# A minibinder at the surface of SixA

SixA is a phosphohistidine phosphatase, here from Myxococcota. The site on it combined an exposed nonpolar patch with charged helices and loops. A 91-residue minibinder approached it mainly through its first two helices.

Target sequence, possibly a single domain: MLVTLVRHGDARSSDSDLGDAGRCLSTTGRDEARATGRALAERGVTPTRVWSSPLVRAVQTAELIVGELEYNGVIEARDDVYPDSRPRDLFGALARLDADADVLVVGHMPYMAAAASELLGISVGGFATGAAFRIAVTSAPGSSKSATLVWRWVGRFID

Starting binder: MASSLLEEEVKRGLEYLEEARRSEGASASREEALMQYIARVLLKKKVKNPDLSNEEIFDLFGIPESDRRVISKLLDAAYREYKEDPESYGF

Here is the predicted structure of the unmutated complex.
């Protein structure tokens, strides 16, 4: 199983009629999301599933990323990738997928750093807007998950 | 293809909205986020079919009557923003 964790791009301040939940991507955030999408395409990322929080800034990020990819499915809004969600709920959802699944997950801080830390078994303190962590997840019979960081994107690749 | 995908996205959004309302731990912010998600999916239909009224779109996607006032306000606001800055929406 392959998982790509993405933090949404930079968002505008909450000065719109739609309140905090309606905060859209800034111009910088839209550029970040497109750059992340191109980076994923360069590394040949072909998601079988795209999961996003329902918050507009995450949905916009997912839309701009898949616009750079060959993805013909839905962007699936999920209630287990909110900023205050618990990573264990995501892991339960991932465990129900096929072993050959490739899942793009778009969400928020602090959730993304917590999810990356728990998957990798290391401390991930920072997760910049538009950043992506590509993680290979394997299941061994009768054991806990084993996961390896394949690369990071932070405006450049870190292998 | 596009119409079928939008129908699936709205159906999923409505299912999550119903689940959030049944949960004792559900918050108003979760319901608001899901209604904004639904409005954003409907915006894709509105942009490609500007002659359709909000009510016609709601009929096409089966939007519950109890939600139409709130979702209509969200859709109108999103369509206004789209027209001023189409690049902010990615479609």
């Amino acid at each position: 199983m392959l998982v790509t964790l993405v933090r949404h791009g930079d968002a505008r301040s909450s000065d719109s009629d739609l309140g905090d939940a309606g905060r859209c991507l800034s111009t910088t955030g839209r550029d970040e999301a497109r750059a992340t999408g191109r980076a994923l395409a360069e590394r040949g990322v072909t998601p079988t599933r795209v999961w996003s929080s329902p918050l507009v800034r995450a949905v916009q990020t997912a839309e701009l990323i898949v616009g750079e990819l060959e993805y013909n499915g839905v962007i699936e809004a999920r209630d287990d990738v909110y900023p205050d969600s618990r990573p264990r709920d995501l892991f339960g959802a991932l465990a129900r997928l096929d072993a050959d699944a490739d899942v793009l997950v778009v969400g928020h801080m602090p959730y993304m750093a917590a999810a990356a830390s728990e998957l990798l078994g290391i401390s991930v303190g920072g997760f910049a807007t538009g950043a992506a962590f590509r993680i290979a997840v394997t299941s061994a019979p009768g054991s806990s998950k084993s996961a390896t960081l394949v690369w990071r994107w932070v405006g450049r690749f870190i292998d | 293809m596009a119409s079928s995908l939008l129908e699936e996205e709205v159906k999923r959004g409505l299912e999550y909205l119903e689940e959030a309302r049944r949960s004792e731990g559900a918050s108003a912010s979760r319901e608001e986020a899901l209604m904004q998600y639904i409005a954003r999916v409907l915006l894709k239909k509105k942009v490609k079919n500007p002659d359709l009224s909000n009510e016609e779109i709601f009929d096409l996607f089966g939007i519950p009557e109890s939600d139409r006032r709130v979702i209509s306000k969200l859709l109108d606001a999103a369509y206004r923003e789209y027209k001023e800055d189409p690049e902010s929406y990615g479609f």

All structures and binding outcomes described here were computed, not measured. Each round altered the incumbent, the best binder up to that point, and was judged against it.

## Helix 1 and the acidic loop

Round 1 combined Arg12Thr in helix 1 with Lys44Arg in helix 2. The original residues formed salt bridges with the target's Glu76 and Glu63, respectively. The pair was predicted to be harmless but brought no gain, and was not kept. Thr12 only grazed the target's Ala77, and Arg44 its Gly73, so neither bridge appeared essential.

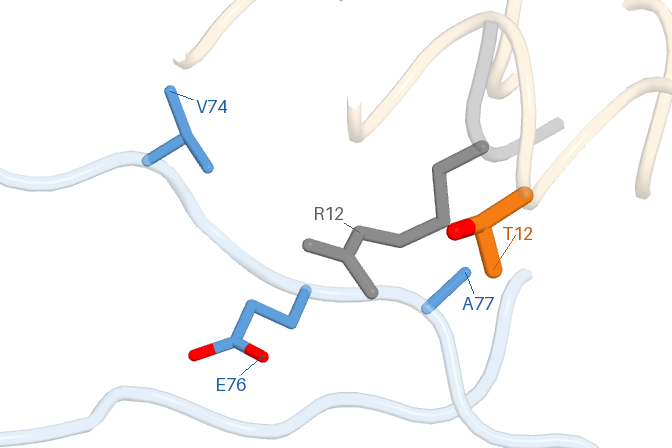
Arg12Thr near the target's Val74, Glu76 and Ala77, with the old side chain in gray, the new in orange and target residues in blue. Dashes in these pictures mark polar contacts in a single prediction; the text counts only contacts that most of the models share.

Round 2 tested Glu19Lys in helix 1, where the glutamate lay close to the target's similarly charged Asp79. By the model, the variant was more likely to bind, and it became the incumbent. Lys19 formed a salt bridge with Asp79. Turning repulsion into attraction probably outweighed a lost hydrogen bond between the binder's Tyr37 and the target's Ile75 backbone.

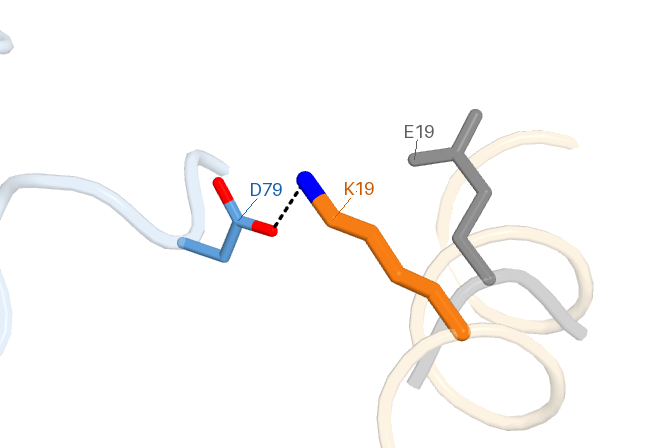
Glu19Lys beside the target's Asp79.

Round 3 paired Arg12Tyr with Phe91Lys in the binder's tail. The arginine lay against the target's Glu76 and Ala77, bridging to the former, while the phenylalanine rested on its Glu63. Together they were predicted to be very harmful, and no reliable complex emerged. Since round 1 had tolerated losing the bridge, tyrosine's bulk or the altered tail seemed likelier causes.

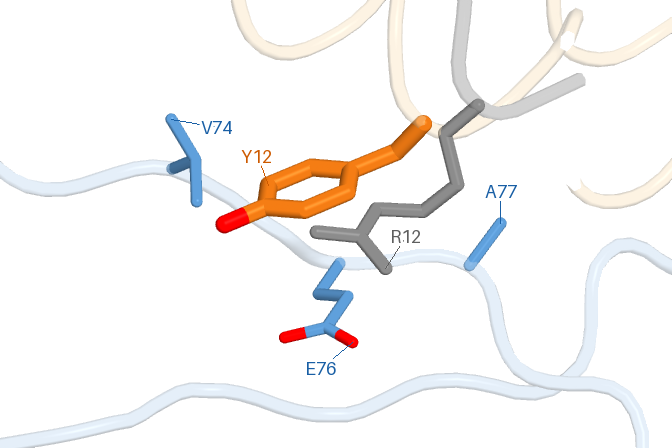
Arg12Tyr near the target's Val74, Glu76 and Ala77.

## Helix 2 and the flanking contacts

Round 4 introduced Arg30Tyr and Tyr37Leu, both in helix 2. The arginine leaned on the target's Tyr82 and paired with its Asp84, and the tyrosine covered its Pro54, Val59 and Ala77. The model rated this variant far less likely to bind and could not place it with confidence. Either the missing charge or the missing ring at 37 could have been responsible.

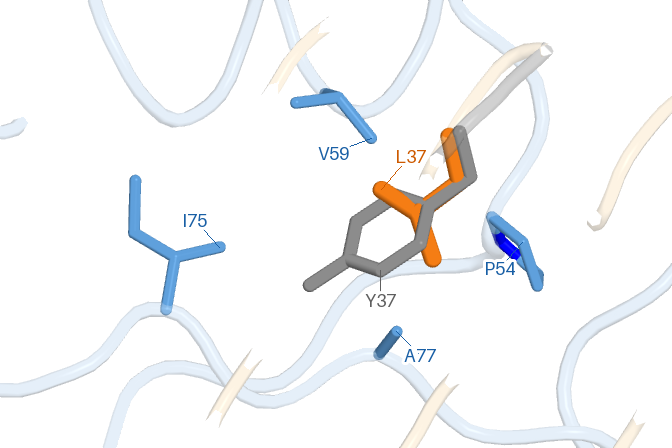
Tyr37Leu, laid onto the earlier design's pose, with the target's Pro54, Val59, Ile75 and Ala77.

In round 5, Arg30Leu alone replaced the side chain that met the target's Tyr82 and Asp84. It was predicted to be severely harmful, again leaving the pose uncertain. Arginine can lay its flat, charged tip against an aromatic ring while pairing with a carboxylate, and leucine's inability to do both probably explained the loss.

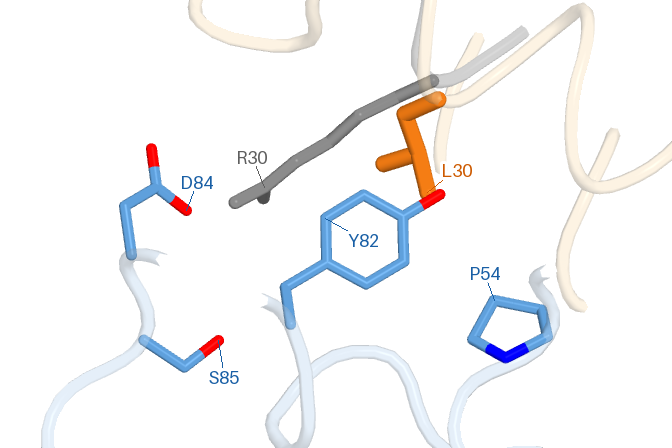
Arg30Leu near the target's Pro54, Tyr82, Asp84 and Ser85.

Round 6 made Lys19Gln, replacing the salt-bridge partner of the target's Asp79. Binding became less likely, by the model. Gln19 only brushed the aspartate, suggesting that lysine had contributed real attraction as well as relief from repulsion.

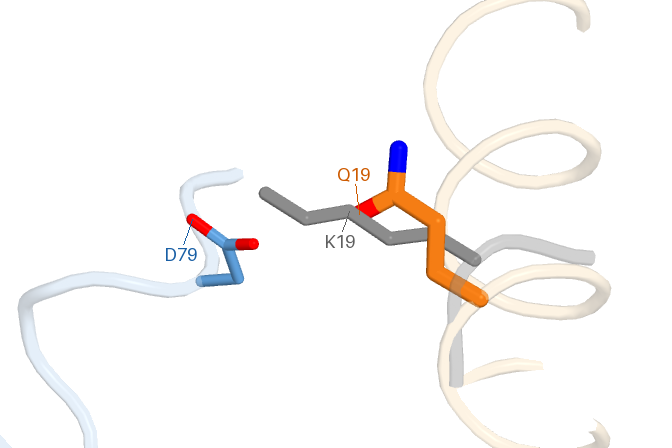
Lys19Gln beside the target's Asp79.

Round 7 tried Tyr37Trp, enlarging the ring that covered the target's Pro54, Val59 and Ala77. The substitution was predicted to be harmful. Tryptophan reached the same residues, so the contacts did not explain the result, though its larger ring may have fitted less comfortably.

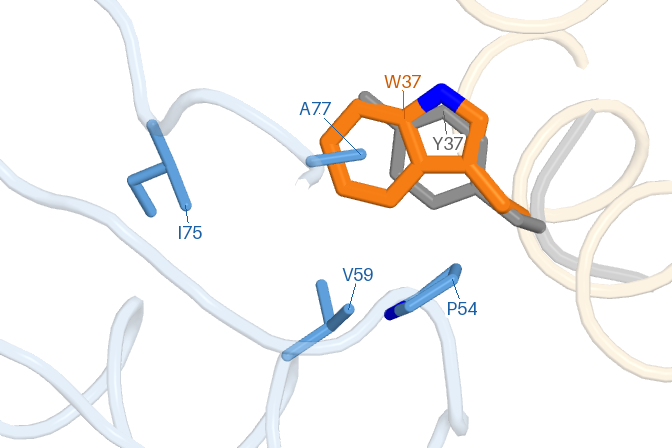
Tyr37Trp with the target's Pro54, Val59, Ile75 and Ala77.

Round 8 brought Glu8Leu to helix 1, where the glutamate skimmed the target's Val74. The resulting binder was less likely to bind, by the model. Leucine came into equally faint contact, perhaps leaving a nonpolar side chain exposed to water for no return.

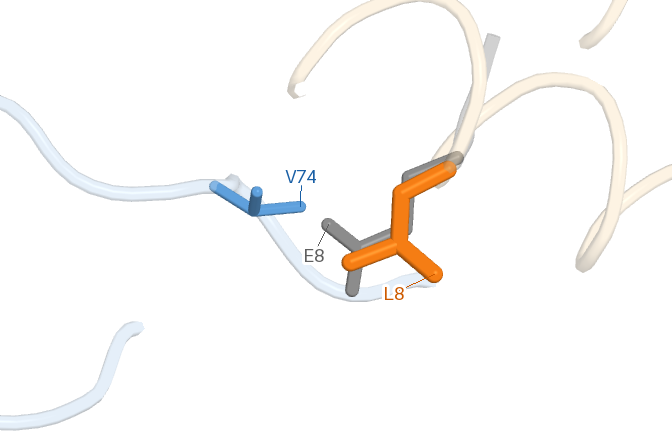
Glu8Leu beside the target's Val74.

## The Leu18 patch and the binder's tail

Round 9 joined Gln36Val in helix 2 to Ser88Ala in the tail. The glutamine had rested on the target's Val56, and the serine on the target's Arg30. This pair was predicted to be very helpful and became the incumbent.

Val36 settled against the target's Leu18 and Ala21, and the Ala88 backbone hydrogen-bonded to its Gln60. The binder's Arg40 lost touch with Gln60, while its Glu81 gained hydrogen bonds to the target's Ser16 and Asp17 backbone, despite approaching that aspartate's charge. Better nonpolar fit and a reseated tail were both plausible reasons, but neither substitution was tested alone.

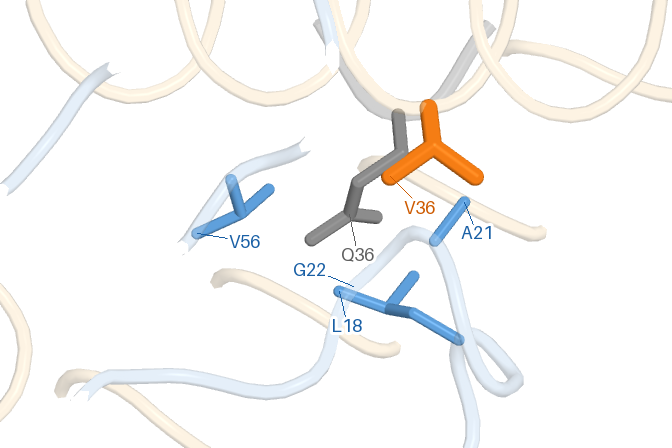
Gln36Val among the target's Leu18, Ala21, Gly22 and Val56.

Round 10 combined Arg40Lys in helix 2 with Ala78Gly in helix 4. The arginine touched the target's Val56 and paired with its Glu63, and the alanine met its Leu18. The model judged the variant less likely to bind. Lys40 kept Val56 but lost the salt bridge, while Gly78 scarcely reached Leu18. Either loss could have mattered, as could glycine's tendency to loosen helices.

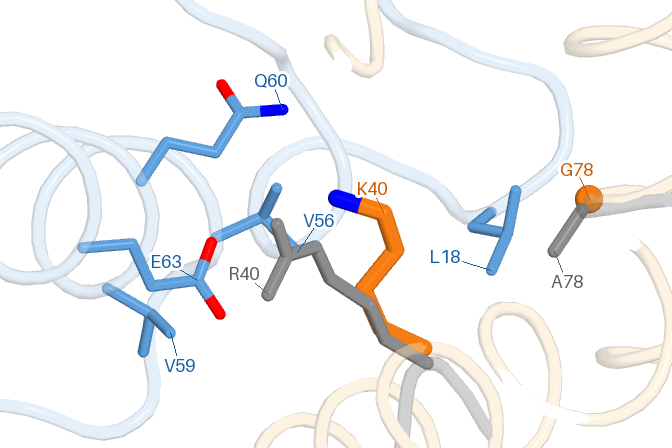
Arg40Lys and Ala78Gly with the target's Leu18, Val56, Val59, Gln60 and Glu63.

Round 11 took Ala78Gly, again at the contact with the target's Leu18, together with Glu87Arg, where the tail's glutamate lightly touched the target's Arg30. The prediction was of serious harm. Gly78 made no lasting contact, and Arg87 formed a backbone hydrogen bond with the target's Arg34. Contacts shifted elsewhere too, with the binder's Val36 leaving the target's Ala21 for Val56. Positive charge near target arginines may have displaced the binder, but the glycine could have shared responsibility.

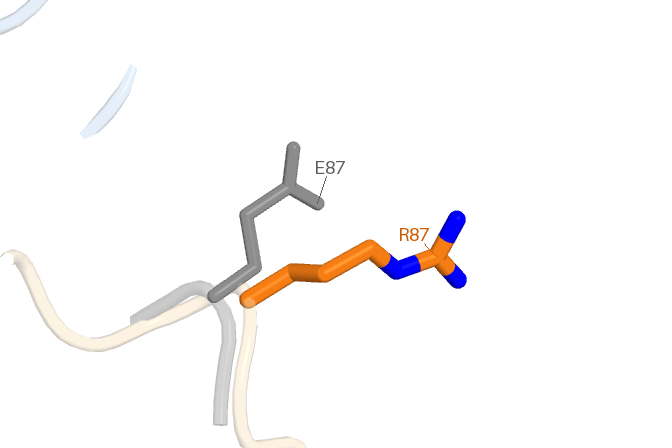
Glu87Arg, with the old binder laid onto the new pose and no target residue close enough to draw.

Round 12 tested Gly90Ser at a tail position with no persistent target contact. The variant was about as likely to bind, by the model, and the incumbent stayed. Ser90 hydrogen-bonded to the target's Gln60, but an exposed bond may merely have replaced one with water.

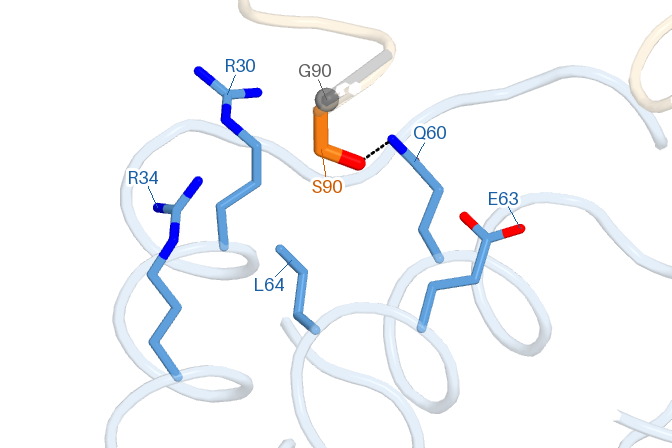
Gly90Ser near the target's Arg30, Arg34, Gln60, Glu63 and Leu64.

## The Val56–Glu63 helix and its surroundings

In round 13, Arg40Tyr replaced the residue lying on the target's Val56 and bridging to its Glu63. Predicted to be helpful, it was carried forward. Tyr40 spread across the target's Val56, Val59, Gln60 and Glu63 and hydrogen-bonded to the glutamate. The ring probably covered this partly nonpolar helix better, while the hydroxyl still offered the acid a partner.

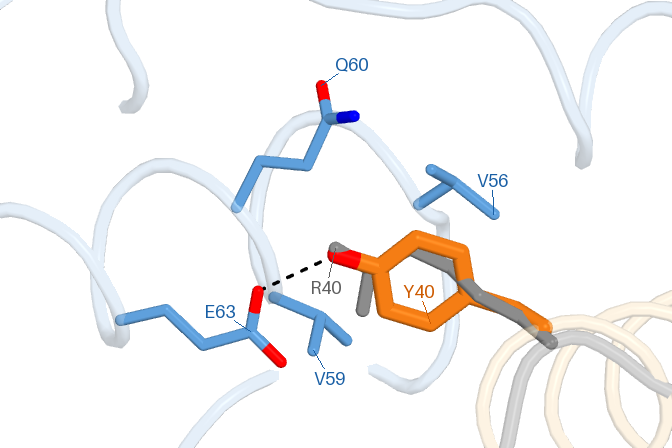
Arg40Tyr against the target's Val56, Val59, Gln60 and Glu63.

Round 14 made Glu8Gln, where the glutamate now rested on the target's Val74. The change was predicted to be neutral and was not kept. Gln8 preserved that contact, although the binder's Tyr16 drew away from the target's Glu76. Taken with round 8, this suggested that polarity mattered more than charge here.

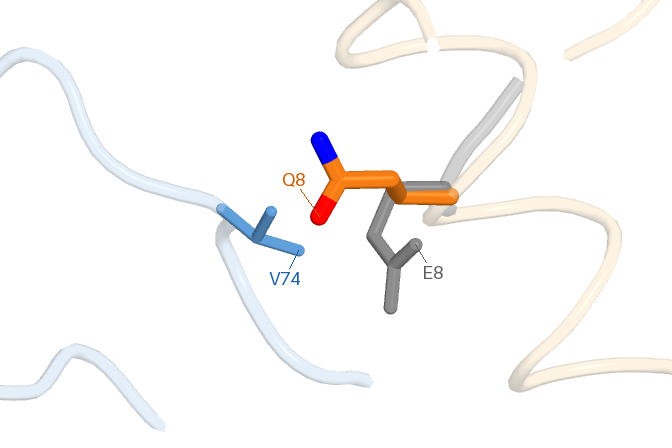
Glu8Gln beside the target's Val74.

Round 15, Tyr37Phe, removed the hydroxyl from the ring over the target's Pro54, Val59 and Ala77. Binding was about equally likely, by the model, so tyrosine remained. Phe37 covered the same patch while helix 1 contacts shuffled, implying that the hydroxyl was dispensable.

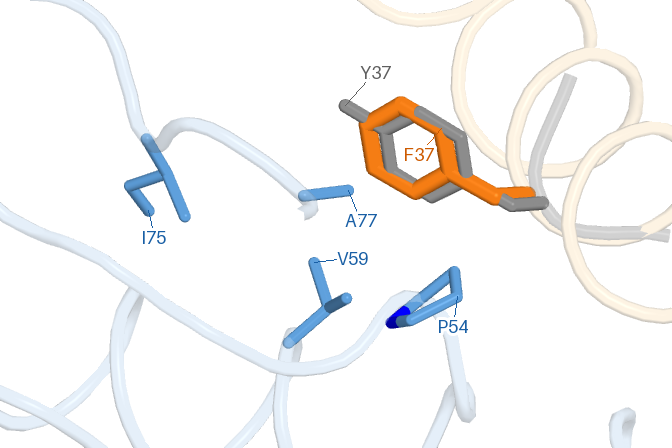
Tyr37Phe with the target's Pro54, Val59, Ile75 and Ala77.

Round 16 paired Arg30Lys with Val36Ala. The arginine engaged the target's Tyr82 and Asp84, and the valine its Leu18 and Ala21. The combination was predicted to be harmful. Lys30 kept Tyr82 but lost the salt bridge, and Ala36 only grazed the target's Gly22 and Val56. Both smaller side chains apparently fell short, though their costs could not be separated.

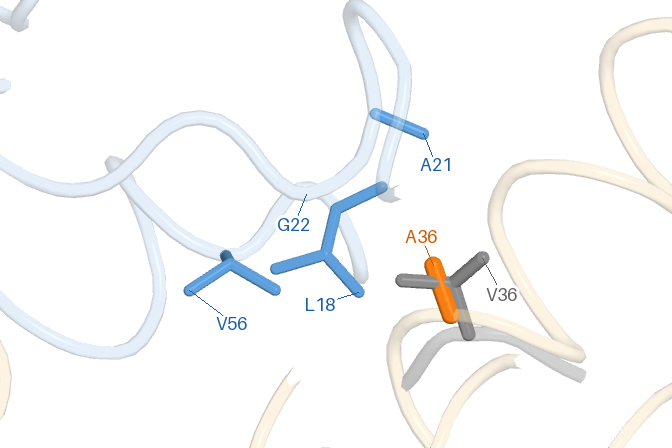
Val36Ala among the target's Leu18, Ala21, Gly22 and Val56.

Round 17 tried Ala78Met, where the alanine by now had only slight contact with the target's Leu18. It was predicted to be harmless, without displacing the incumbent. Met78 pressed against Leu18, but the binder's Val36 lost that contact and its Arg80 lost a salt bridge to the target's Asp17, so gains and losses may have cancelled.

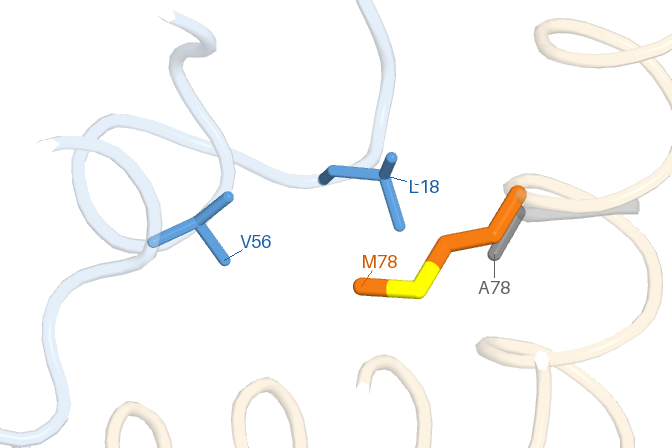
Ala78Met near the target's Leu18 and Val56.

## The whole interface

The best design came from round 13 and carried Glu19Lys, Gln36Val, Arg40Tyr and Ser88Ala. By the model, it was far more likely to bind than the starting binder, and its interface was predicted with confidence.

Final binder: MASSLLEEEVKRGLEYLEKARRSEGASASREEALMVYIAYVLLKKKVKNPDLSNEEIFDLFGIPESDRRVISKLLDAAYREYKEDPEAYGF

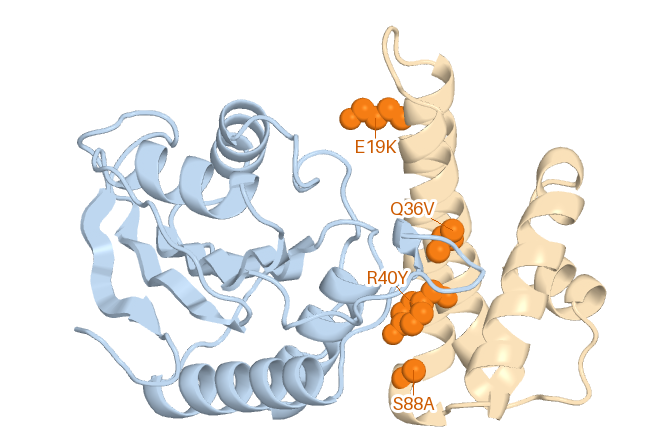
The final complex, with the target in pale blue, the binder in pale orange and side chains that differ from the start as orange spheres.

The predictions favored a nonpolar center on binder helix 2: tyrosine or phenylalanine at 37 over the target's Pro54, Val59 and Ala77, and tyrosine at 40 reaching its Glu63. Valine at 36, against the target's Leu18 and Ala21, was favored in company with alanine at 88. Beside this center, they favored arginine at binder position 30 for the target's Tyr82 and Asp84, lysine at 19 for its Asp79, and a polar residue at 8.

They disfavored leucine at binder positions 8 and 30, an acidic or neutral amide side chain at 19, and tryptophan at 37. Glycine at 78, arginine at 87, tyrosine at 12 and lysine at 91 remained suspect, having appeared only in combinations predicted to be harmful.